# Designing a nanobody against the RelE toxin

The target is the toxin of the RelE-RelB toxin-antitoxin system.

Target sequence: MTPGSKLYQIEYIEDVVKNDMPSLSTSAKKLIKKAIEERLMADPIGFGKPLRYSLKGHRRLRVSDYRIVYRIEAETNTVVIIAIKHRKEVYDDF

Starting nanobody, numbered sequentially along its chain: EVQLLESGGGLVQPGGSLRLSCAASGFDIEYSAMSWVRQAPGKGPEWVSGIAPFIDVTYYADSVKGRFTISRDNSKNTLYLQMNSLRAEDTAVYYCAKHRGTRPYTLDFDYRGQGTLVTVSS

This is the structural model for those sequences.
């Protein structure tokens, strides 16, 4: 925890923990865990880019060849992660 | 088959410390929301601490904040509770719990172990 700063809570939808996370390599897991802890928990507005159309209200964080799709629930100061996908898979969803 | 086996309980004086362990099998604790829950004699269960899936984001009941630390070792598939500055009111059977969902601070447990007894007494 960074002294003097407020951190966001992190939540996941079930599909992420059941499907996305187990599919990650050991090296990808390390990068993505670090990105969640250091960027999304600290400043999810500043680090991620807003998404449009069917994903309006959601944001995307780029982590190597992966993308983290999430939304911010302001009432609870929470980042809700809805996908952790390889960049090719995310392109197919848009 | 999901199994949870708690250990490390015992008799300790007030101010003392204990470390509880929960050996998990049948699933990966790395991808599960996990908790410690305790039940004092004659009382209902009380949620104590939880840890989120994937990253090590931890949660604590107000009654234990600053004294207890939840952690896990994914390579051993084991959950821990380090209990410091123990008080008589911490006396309870402590259970390791696996949540159905992803939130380690809800009452949606789908599995728990047999428990380990912690007695804090002079």
């Amino acid at each position: 925890m960074t002294p003097g700063s407020k951190l966001y809570q992190i939540e996941y939808i079930e599909d992420v923990v059941k499907n996305d996370m187990p599919s990650l390599s050991t090296s990808a897991k390390k990068l993505i865990k670090k990105a969640i802890e250091e960027r999304l928990m600290a400043d999810p507005i500043g680090f991620g880019k807003p998404l449009r159309y069917s994903l309006k209200g959601h944001r995307r964080l780029r982590v190597s060849d992966y993308r983290i799709v999430y939304r911010i629930e302001a009432e609870t100061n929470t980042v809700v992660i809805i996908a952790i996908k390889h960049r090719k898979e995310v392109y197919d969803d848009f | 088959e999901v199994q949870l086996l708690e250990s490390g309980g015992g008799l300790v004086q007030p101010g003392g410390s204990l470390r509880l362990s929960c050996a998990a099998s049948g699933f990966d604790i790395e991808y599960s929301a996990m908790s410690w829950v305790r039940q004092a004699p004659g009382k209902g269960p009380e949620w104590v601490s939880g840890i989120a899936p994937f990253i090590d984001v931890t949660y604590y009941a107000d009654s234990v904040k600053g004294r207890f630390t939840i952690s896990r070792d994914n390579s051993k598939n084991t959950l821990y509770l380090q209990m410091n500055s123990l008080r008589a009111e911490d006396t309870a059977v402590y259970y390791c719990a696996k949540h159905r969902g992803t939130r380690p601070y809800t009452l949606d447990f789908d599995y728990r172990g047999q428990g380990t007894l912690v007695t804090v007494s002079s």

All structures and effects described here are computed predictions, plausible but unverified by experiment.

## CDR1, CDR2 and the target's helices

Q: Suppose the binder takes tryptophan in place of Glu30 and isoleucine in place of Tyr31 in CDR1, plus tyrosine in place of Gly101 in CDR3. What happens to binding?

A: It is predicted to weaken, so the starting design remains the current lead. Trp30 rests against target Lys29 but cannot replace Glu30's salt bridges to target Lys29 and Lys33. Ile31 keeps nonpolar contacts but loses the hydrogen bond to target Lys29, and Tyr101 finds no steady partner. The lost polar bonds may be responsible, though no mutation is isolated.

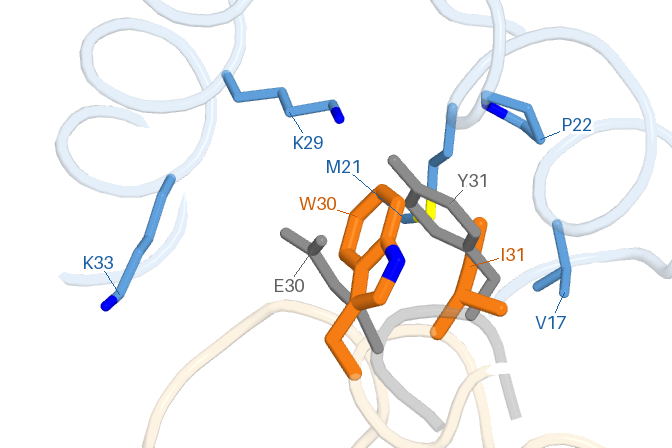
Isoleucine in place of Tyr31 and tryptophan in place of Glu30, old side chains gray and new ones orange, with target Met21, Pro22, Lys29 and Lys33 in blue. These views use one predicted model apiece and draw its polar contacts as dashes; only those that persist from model to model count as bonds in the text.

Q: Is binding enhanced by alanine in place of Pro53 in CDR2?

A: Yes, predicted binding is enhanced, and Ala53 is carried forward. Proline lies against target Tyr12 and Val17, whereas alanine only grazes Tyr12. Binder Phe54 now reaches target Tyr12 and leaves Leu24. Removing the rigid ring may let the loop settle, though contacts are both gained and lost.

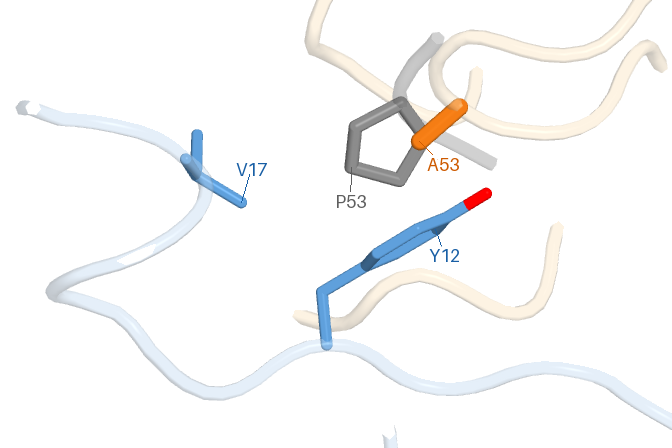
Alanine in place of Pro53, with target Tyr12 and Val17.

Q: Relative to the current lead, does arginine in place of Phe54 in CDR2 make a tighter or looser binder?

A: Far looser, the model predicts. Phenylalanine nestles among target Tyr12, Met21, Ile32, Ile36, Lys29 and Lys33, while the arginine variant cannot be placed reliably. A positive charge probably suits neither the nonpolar residues nor the lysines.

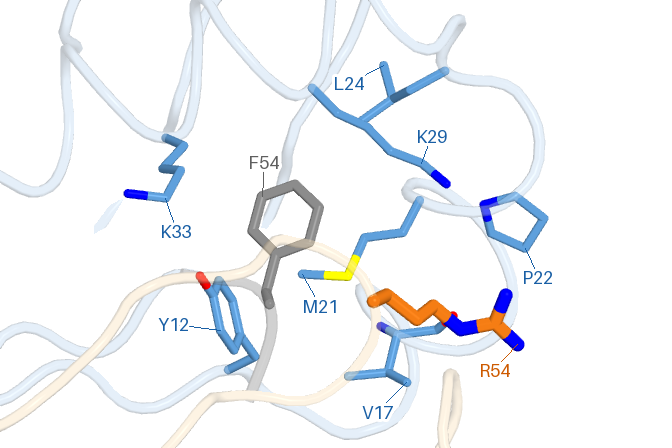
Arginine in place of Phe54, with target Tyr12, Met21, Lys29 and Lys33.

Q: Is binding lost with glycine in place of Ala53?

A: Yes, predicted binding declines. Both residues merely brush target Tyr12, so contacts do not explain it. Glycine may leave the loop too flexible.

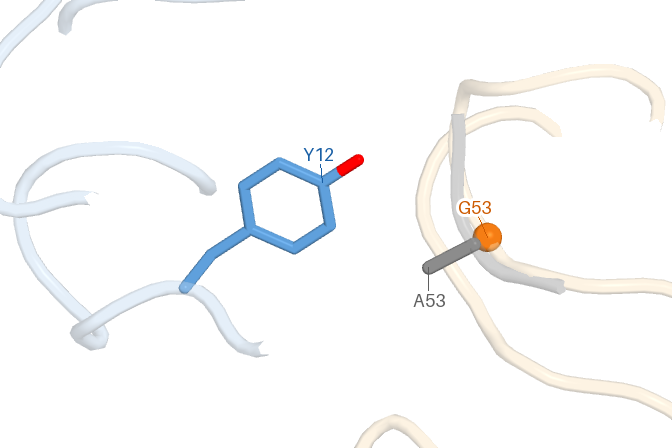
Glycine in place of Ala53, with target Tyr12.

Q: Does asparagine in place of Asp56 in CDR2 make a stronger binder?

A: No, it is expected to bind about as well, and Asp56 stays. Either residue hydrogen-bonds to target Glu37 through its backbone, which may be why removing the charge matters little.

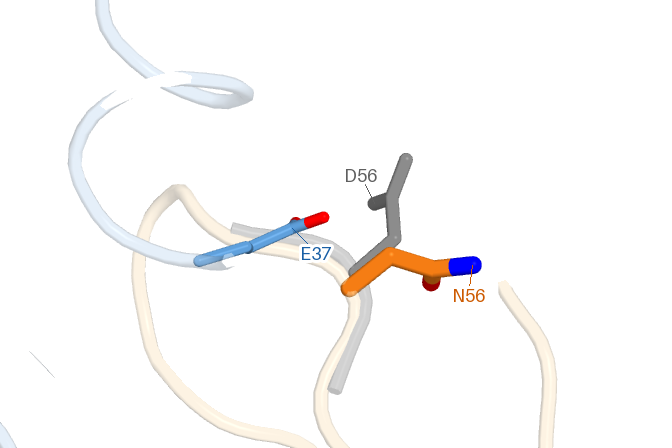
Asparagine in place of Asp56, with target Glu37.

Q: Could threonine in place of Tyr31 cost the binder some of its grip?

A: Yes, the modelled grip loosens sharply. Tyrosine covers target Met21 and Pro22 while hydrogen-bonding to Lys29. Threonine is probably too short to do both, and no dependable binding arrangement emerges.

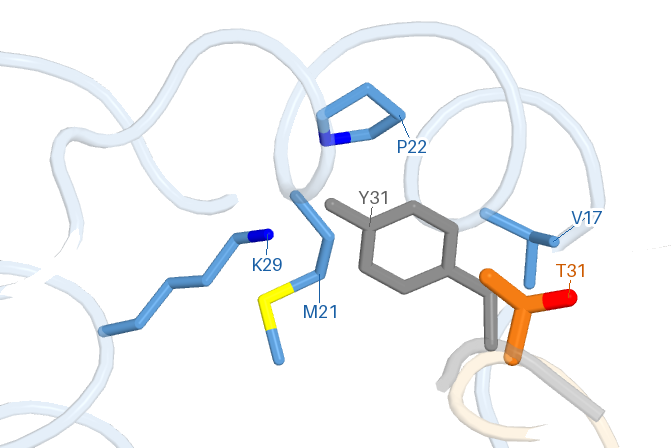
Threonine in place of Tyr31, with target Met21, Pro22 and Lys29.

## CDR3, the target's strand and the neighbouring loops

Q: Suppose the binder takes tyrosine in place of Ser32, glutamine in place of Ile55 and serine in place of Thr102. How does binding respond?

A: It is predicted to weaken greatly. In CDR2, Ile55 touches target Lys33, Ile36 and Glu37, but glutamine keeps only Ile36, and binder Asp56 and Val57 also let go of target Glu37. Tyr32 in CDR1 gains target Val17, while Ser102 in CDR3 adds a hydrogen bond to the backbone of target Tyr12. The CDR2 losses seem to outweigh these gains.

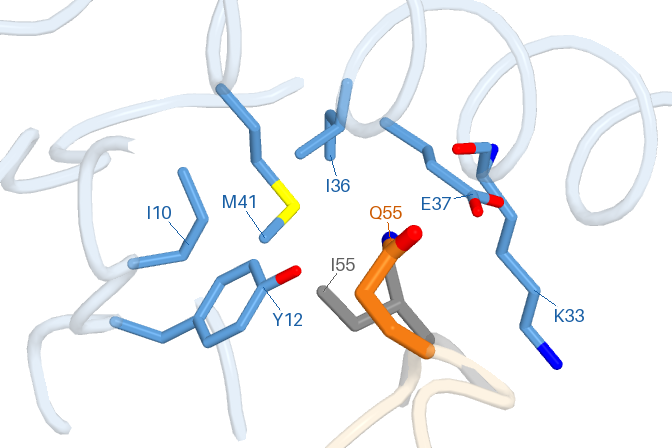
Glutamine in place of Ile55, with target Lys33, Ile36 and Glu37.

Q: Is binding enhanced by aspartate in place of both Glu30 and Phe54, with asparagine in place of Arg103?

A: No, computed binding is greatly diminished, with no trustworthy placement. The mutations replace Glu30, which pairs with target Lys29 and Lys33, the nonpolar ring of Phe54, and Arg103, which pairs with target Glu11. Aspartate seems ill suited to the ring's oily site, but this step cannot separate the effects.

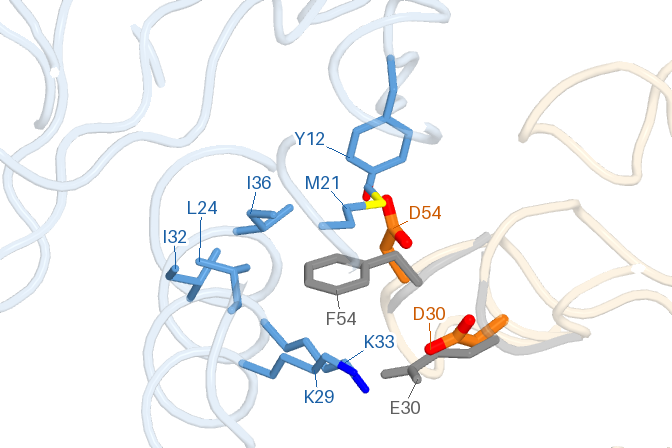
Aspartate in place of Phe54 and Glu30, laid onto the earlier design's pose, with target Met21, Lys29, Lys33 and Ile36.

Q: Compared with the current lead, is the binder tighter or looser with threonine in place of Asp28, serine in place of Thr102 and leucine in place of Arg103?

A: Tighter, by prediction, and all three mutations are kept. Leu103 trades arginine's salt bridge to target Glu11 and hydrogen bonds to Gln9 and Thr78 for packing against Gln9 and Glu11 on the target's strand. Ser102 adds contact with target Glu11 and a hydrogen bond to the Tyr12 backbone. Position 28 in CDR1 has no steady contact either way. A closer fit along the strand may explain the shared gain.

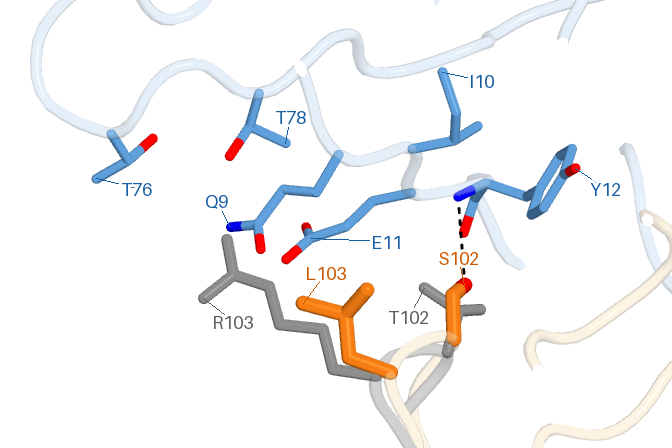
Leucine in place of Arg103 and serine in place of Thr102, with target Gln9, Glu11, Tyr12 and Thr78.

Q: Is binding lost with tyrosine in place of Ser32 alone?

A: No, predicted binding improves, and Tyr32 joins the current lead. Serine has no lasting contact, whereas the larger ring reaches target Val17, probably burying nonpolar surface. Since Tyr32 and Ser102 both appear in improved designs, Gln55 is the likeliest liability in the earlier step that combines them.

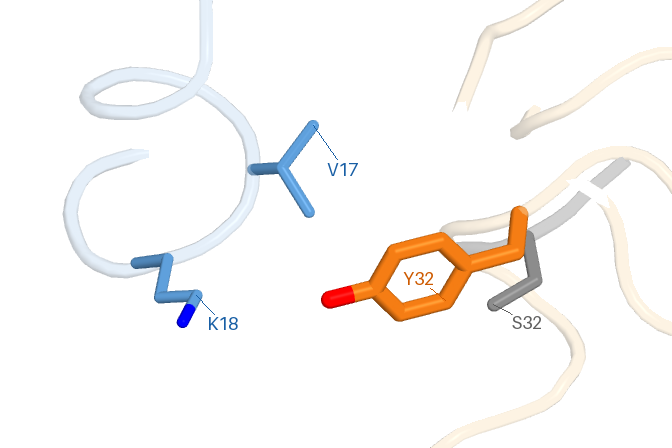
Tyrosine in place of Ser32, with target Val17 and Lys18.

## Around the binder's Phe54 and Tyr31

Q: Is the binder stronger with tryptophan in place of Phe54, glutamine in place of Ile55 and arginine in place of Leu103?

A: No, it is predicted to be much weaker. Trp54 additionally reaches target Leu24, Ile32 and Ile84, and Arg103 forms salt bridges with target Glu11 and Glu73. However, Gln55 exchanges isoleucine's broad packing for a hydrogen bond to target Tyr12, and binder Glu30 and Asp56 lose their bonds to target Lys29 and Glu37, respectively. New contacts apparently do not make up for those displaced.

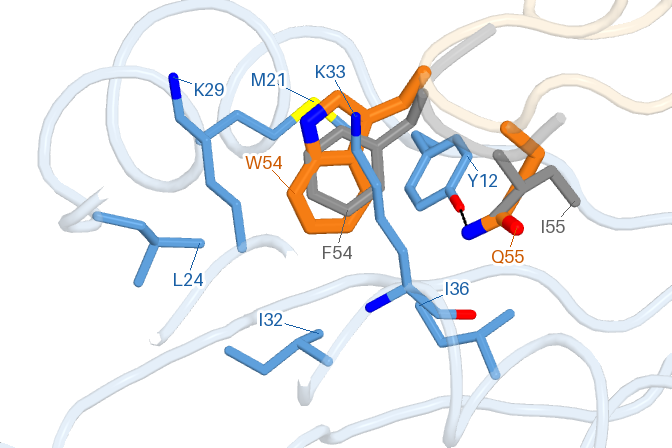
Tryptophan in place of Phe54 and glutamine in place of Ile55, with target Tyr12, Leu24, Ile32 and Ile36.

Q: Could methionine in place of Tyr31, glycine in place of Phe54 and histidine in place of Tyr59 cost the binder some grip?

A: Yes, the predicted grip loosens greatly, and the binder shifts. Met31 meets target Val17 and Lys18 instead of Met21, Pro22 and Lys29, while Gly54 only skims the surface. His59 in CDR2 gains target Gln9, Ile10 and Met41, seemingly too little to offset the missing rings at 31 and 54.

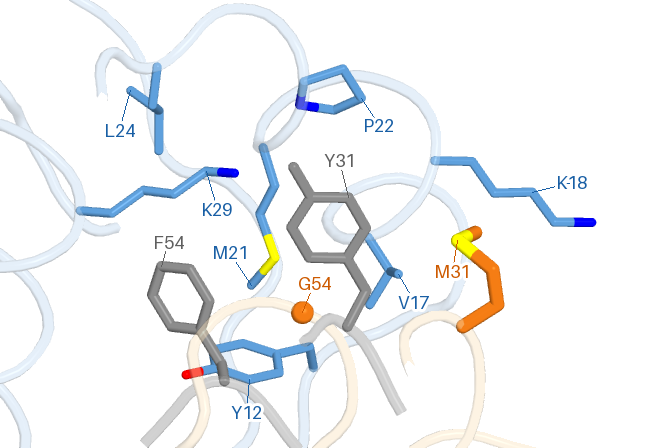
Glycine in place of Phe54 and methionine in place of Tyr31, with target Val17, Lys18, Met21 and Pro22.

Q: Suppose glutamine is introduced in place of Tyr31. What happens to binding?

A: It is expected to weaken severely. Glutamine holds none of tyrosine's contacts with target Met21, Pro22 and Lys29, and the binder sits differently. The ability to hydrogen-bond seems insufficient without the ring.

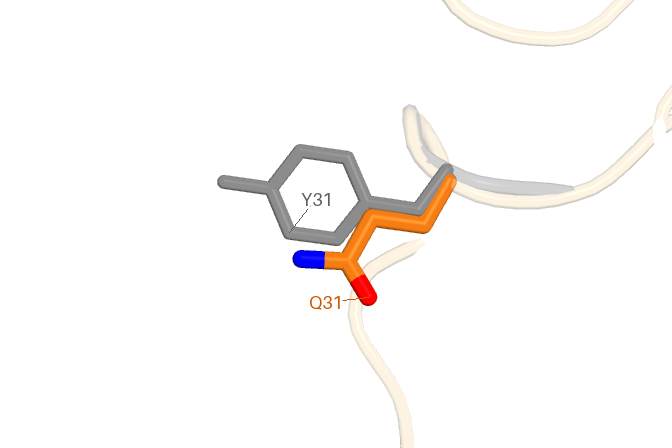
Glutamine in place of Tyr31, with the old binder laid onto the new pose and no target residue close enough to draw.

Q: Does phenylalanine in place of Ala53 enhance binding?

A: No, predicted binding is greatly diminished. Alanine sits against target Tyr12 in the current lead, and the variant finds no convincing fit. There is probably no room for so large a side chain.

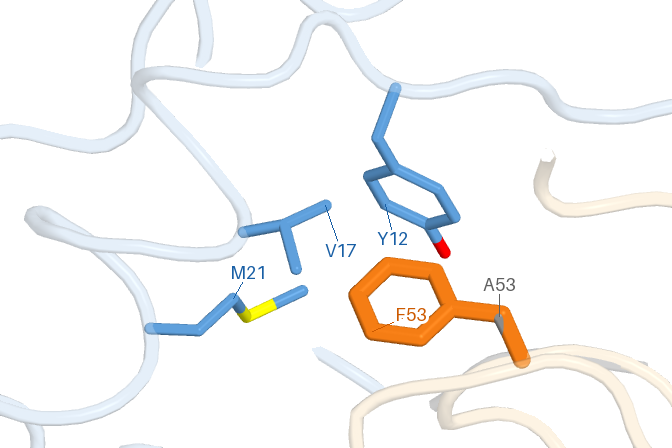
Phenylalanine in place of Ala53, with target Tyr12, Val17 and Met21.

Q: Relative to the current lead, is binding tighter or looser with phenylalanine in place of Ile55?

A: Much looser in the model, which cannot position the variant with confidence. Isoleucine fits among target Ile10, Lys33, Ile36, Glu37 and Met41. Phenylalanine is also nonpolar, so shape is the likely problem.

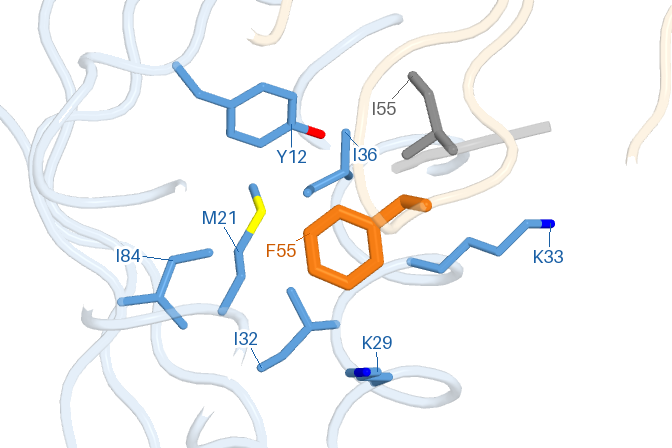
Phenylalanine in place of Ile55, with target Tyr12, Lys33 and Ile36.

Q: Is binding lost with asparagine in place of Glu30, tryptophan in place of Phe54 and histidine in place of Asp56?

A: Yes, computed binding declines steeply, leaving no reliable complex to inspect. Asparagine cannot form Glu30's salt bridges with target Lys29 and Lys33. The bulkier Trp54 and His56 may unsettle CDR2 and its backbone bonds to target Lys33 and Glu37, but their separate effects are unknown.

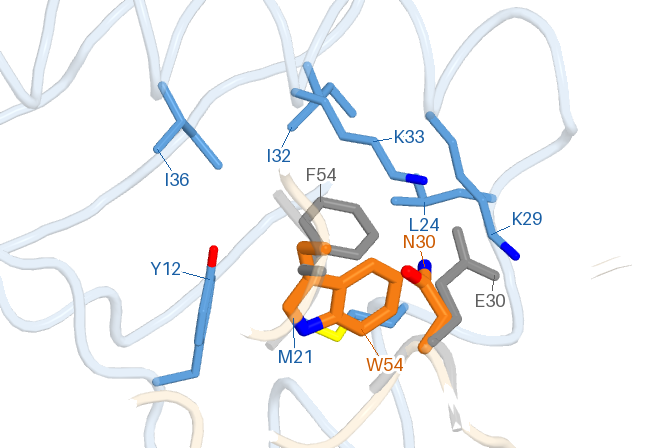
Tryptophan in place of Phe54 and asparagine in place of Glu30, laid onto the earlier design's pose, with target Met21, Lys29 and Lys33.

Q: Does leucine in place of Phe54 make a stronger binder?

A: No, it is predicted to be far weaker. Leucine still touches target Tyr12, Met21 and Lys33, but loses Lys29, Ile36 and the backbone hydrogen bond to Lys33. Binder Ile55 also parts from that lysine. A smaller nonpolar side chain apparently underfills the site.

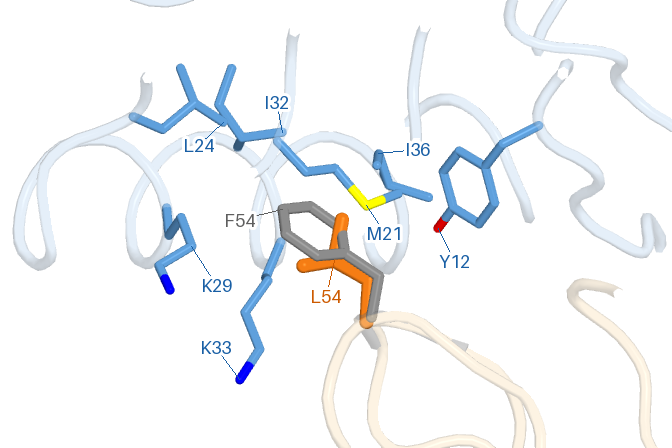
Leucine in place of Phe54, with target Tyr12, Met21, Lys29, Lys33 and Ile36.

## The whole interface

The best design carries Thr28, Tyr32, Ala53, Ser102 and Leu103. It is predicted to bind far better than the start, with a confidently modelled interface.

Final sequence: EVQLLESGGGLVQPGGSLRLSCAASGFTIEYYAMSWVRQAPGKGPEWVSGIAAFIDVTYYADSVKGRFTISRDNSKNTLYLQMNSLRAEDTAVYYCAKHRGSLPYTLDFDYRGQGTLVTVSS

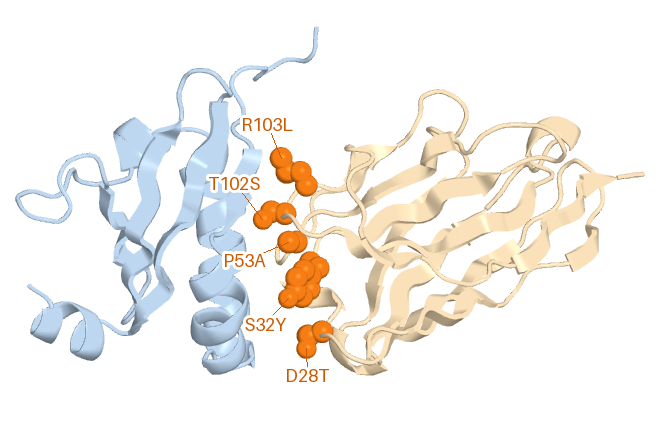
The final complex, target pale blue and binder pale orange, with side chains that differ from the start as orange spheres.

The predictions favor a binder built around Phe54, Ile55 and Tyr31. Position 54 suits a phenyl ring among target Tyr12, Met21 and Ile36. Position 55 suits a branched nonpolar side chain reaching target Ile36 and Met41. Position 31 suits tyrosine, which covers target Met21 and Pro22 and hydrogen-bonds to Lys29.

Around this core, the predictions favor alanine at 53 and tyrosine at 32. Support for glutamate at 30, facing the target's lysines, and for Ser102 and Leu103 along its strand comes only from combined mutations. The predictions argue against charged or smaller residues at 54, removing the ring at 31, glycine or bulk at 53, and phenylalanine or probably glutamine at 55. Tryptophan at 54 also fares poorly, though it is never tried alone.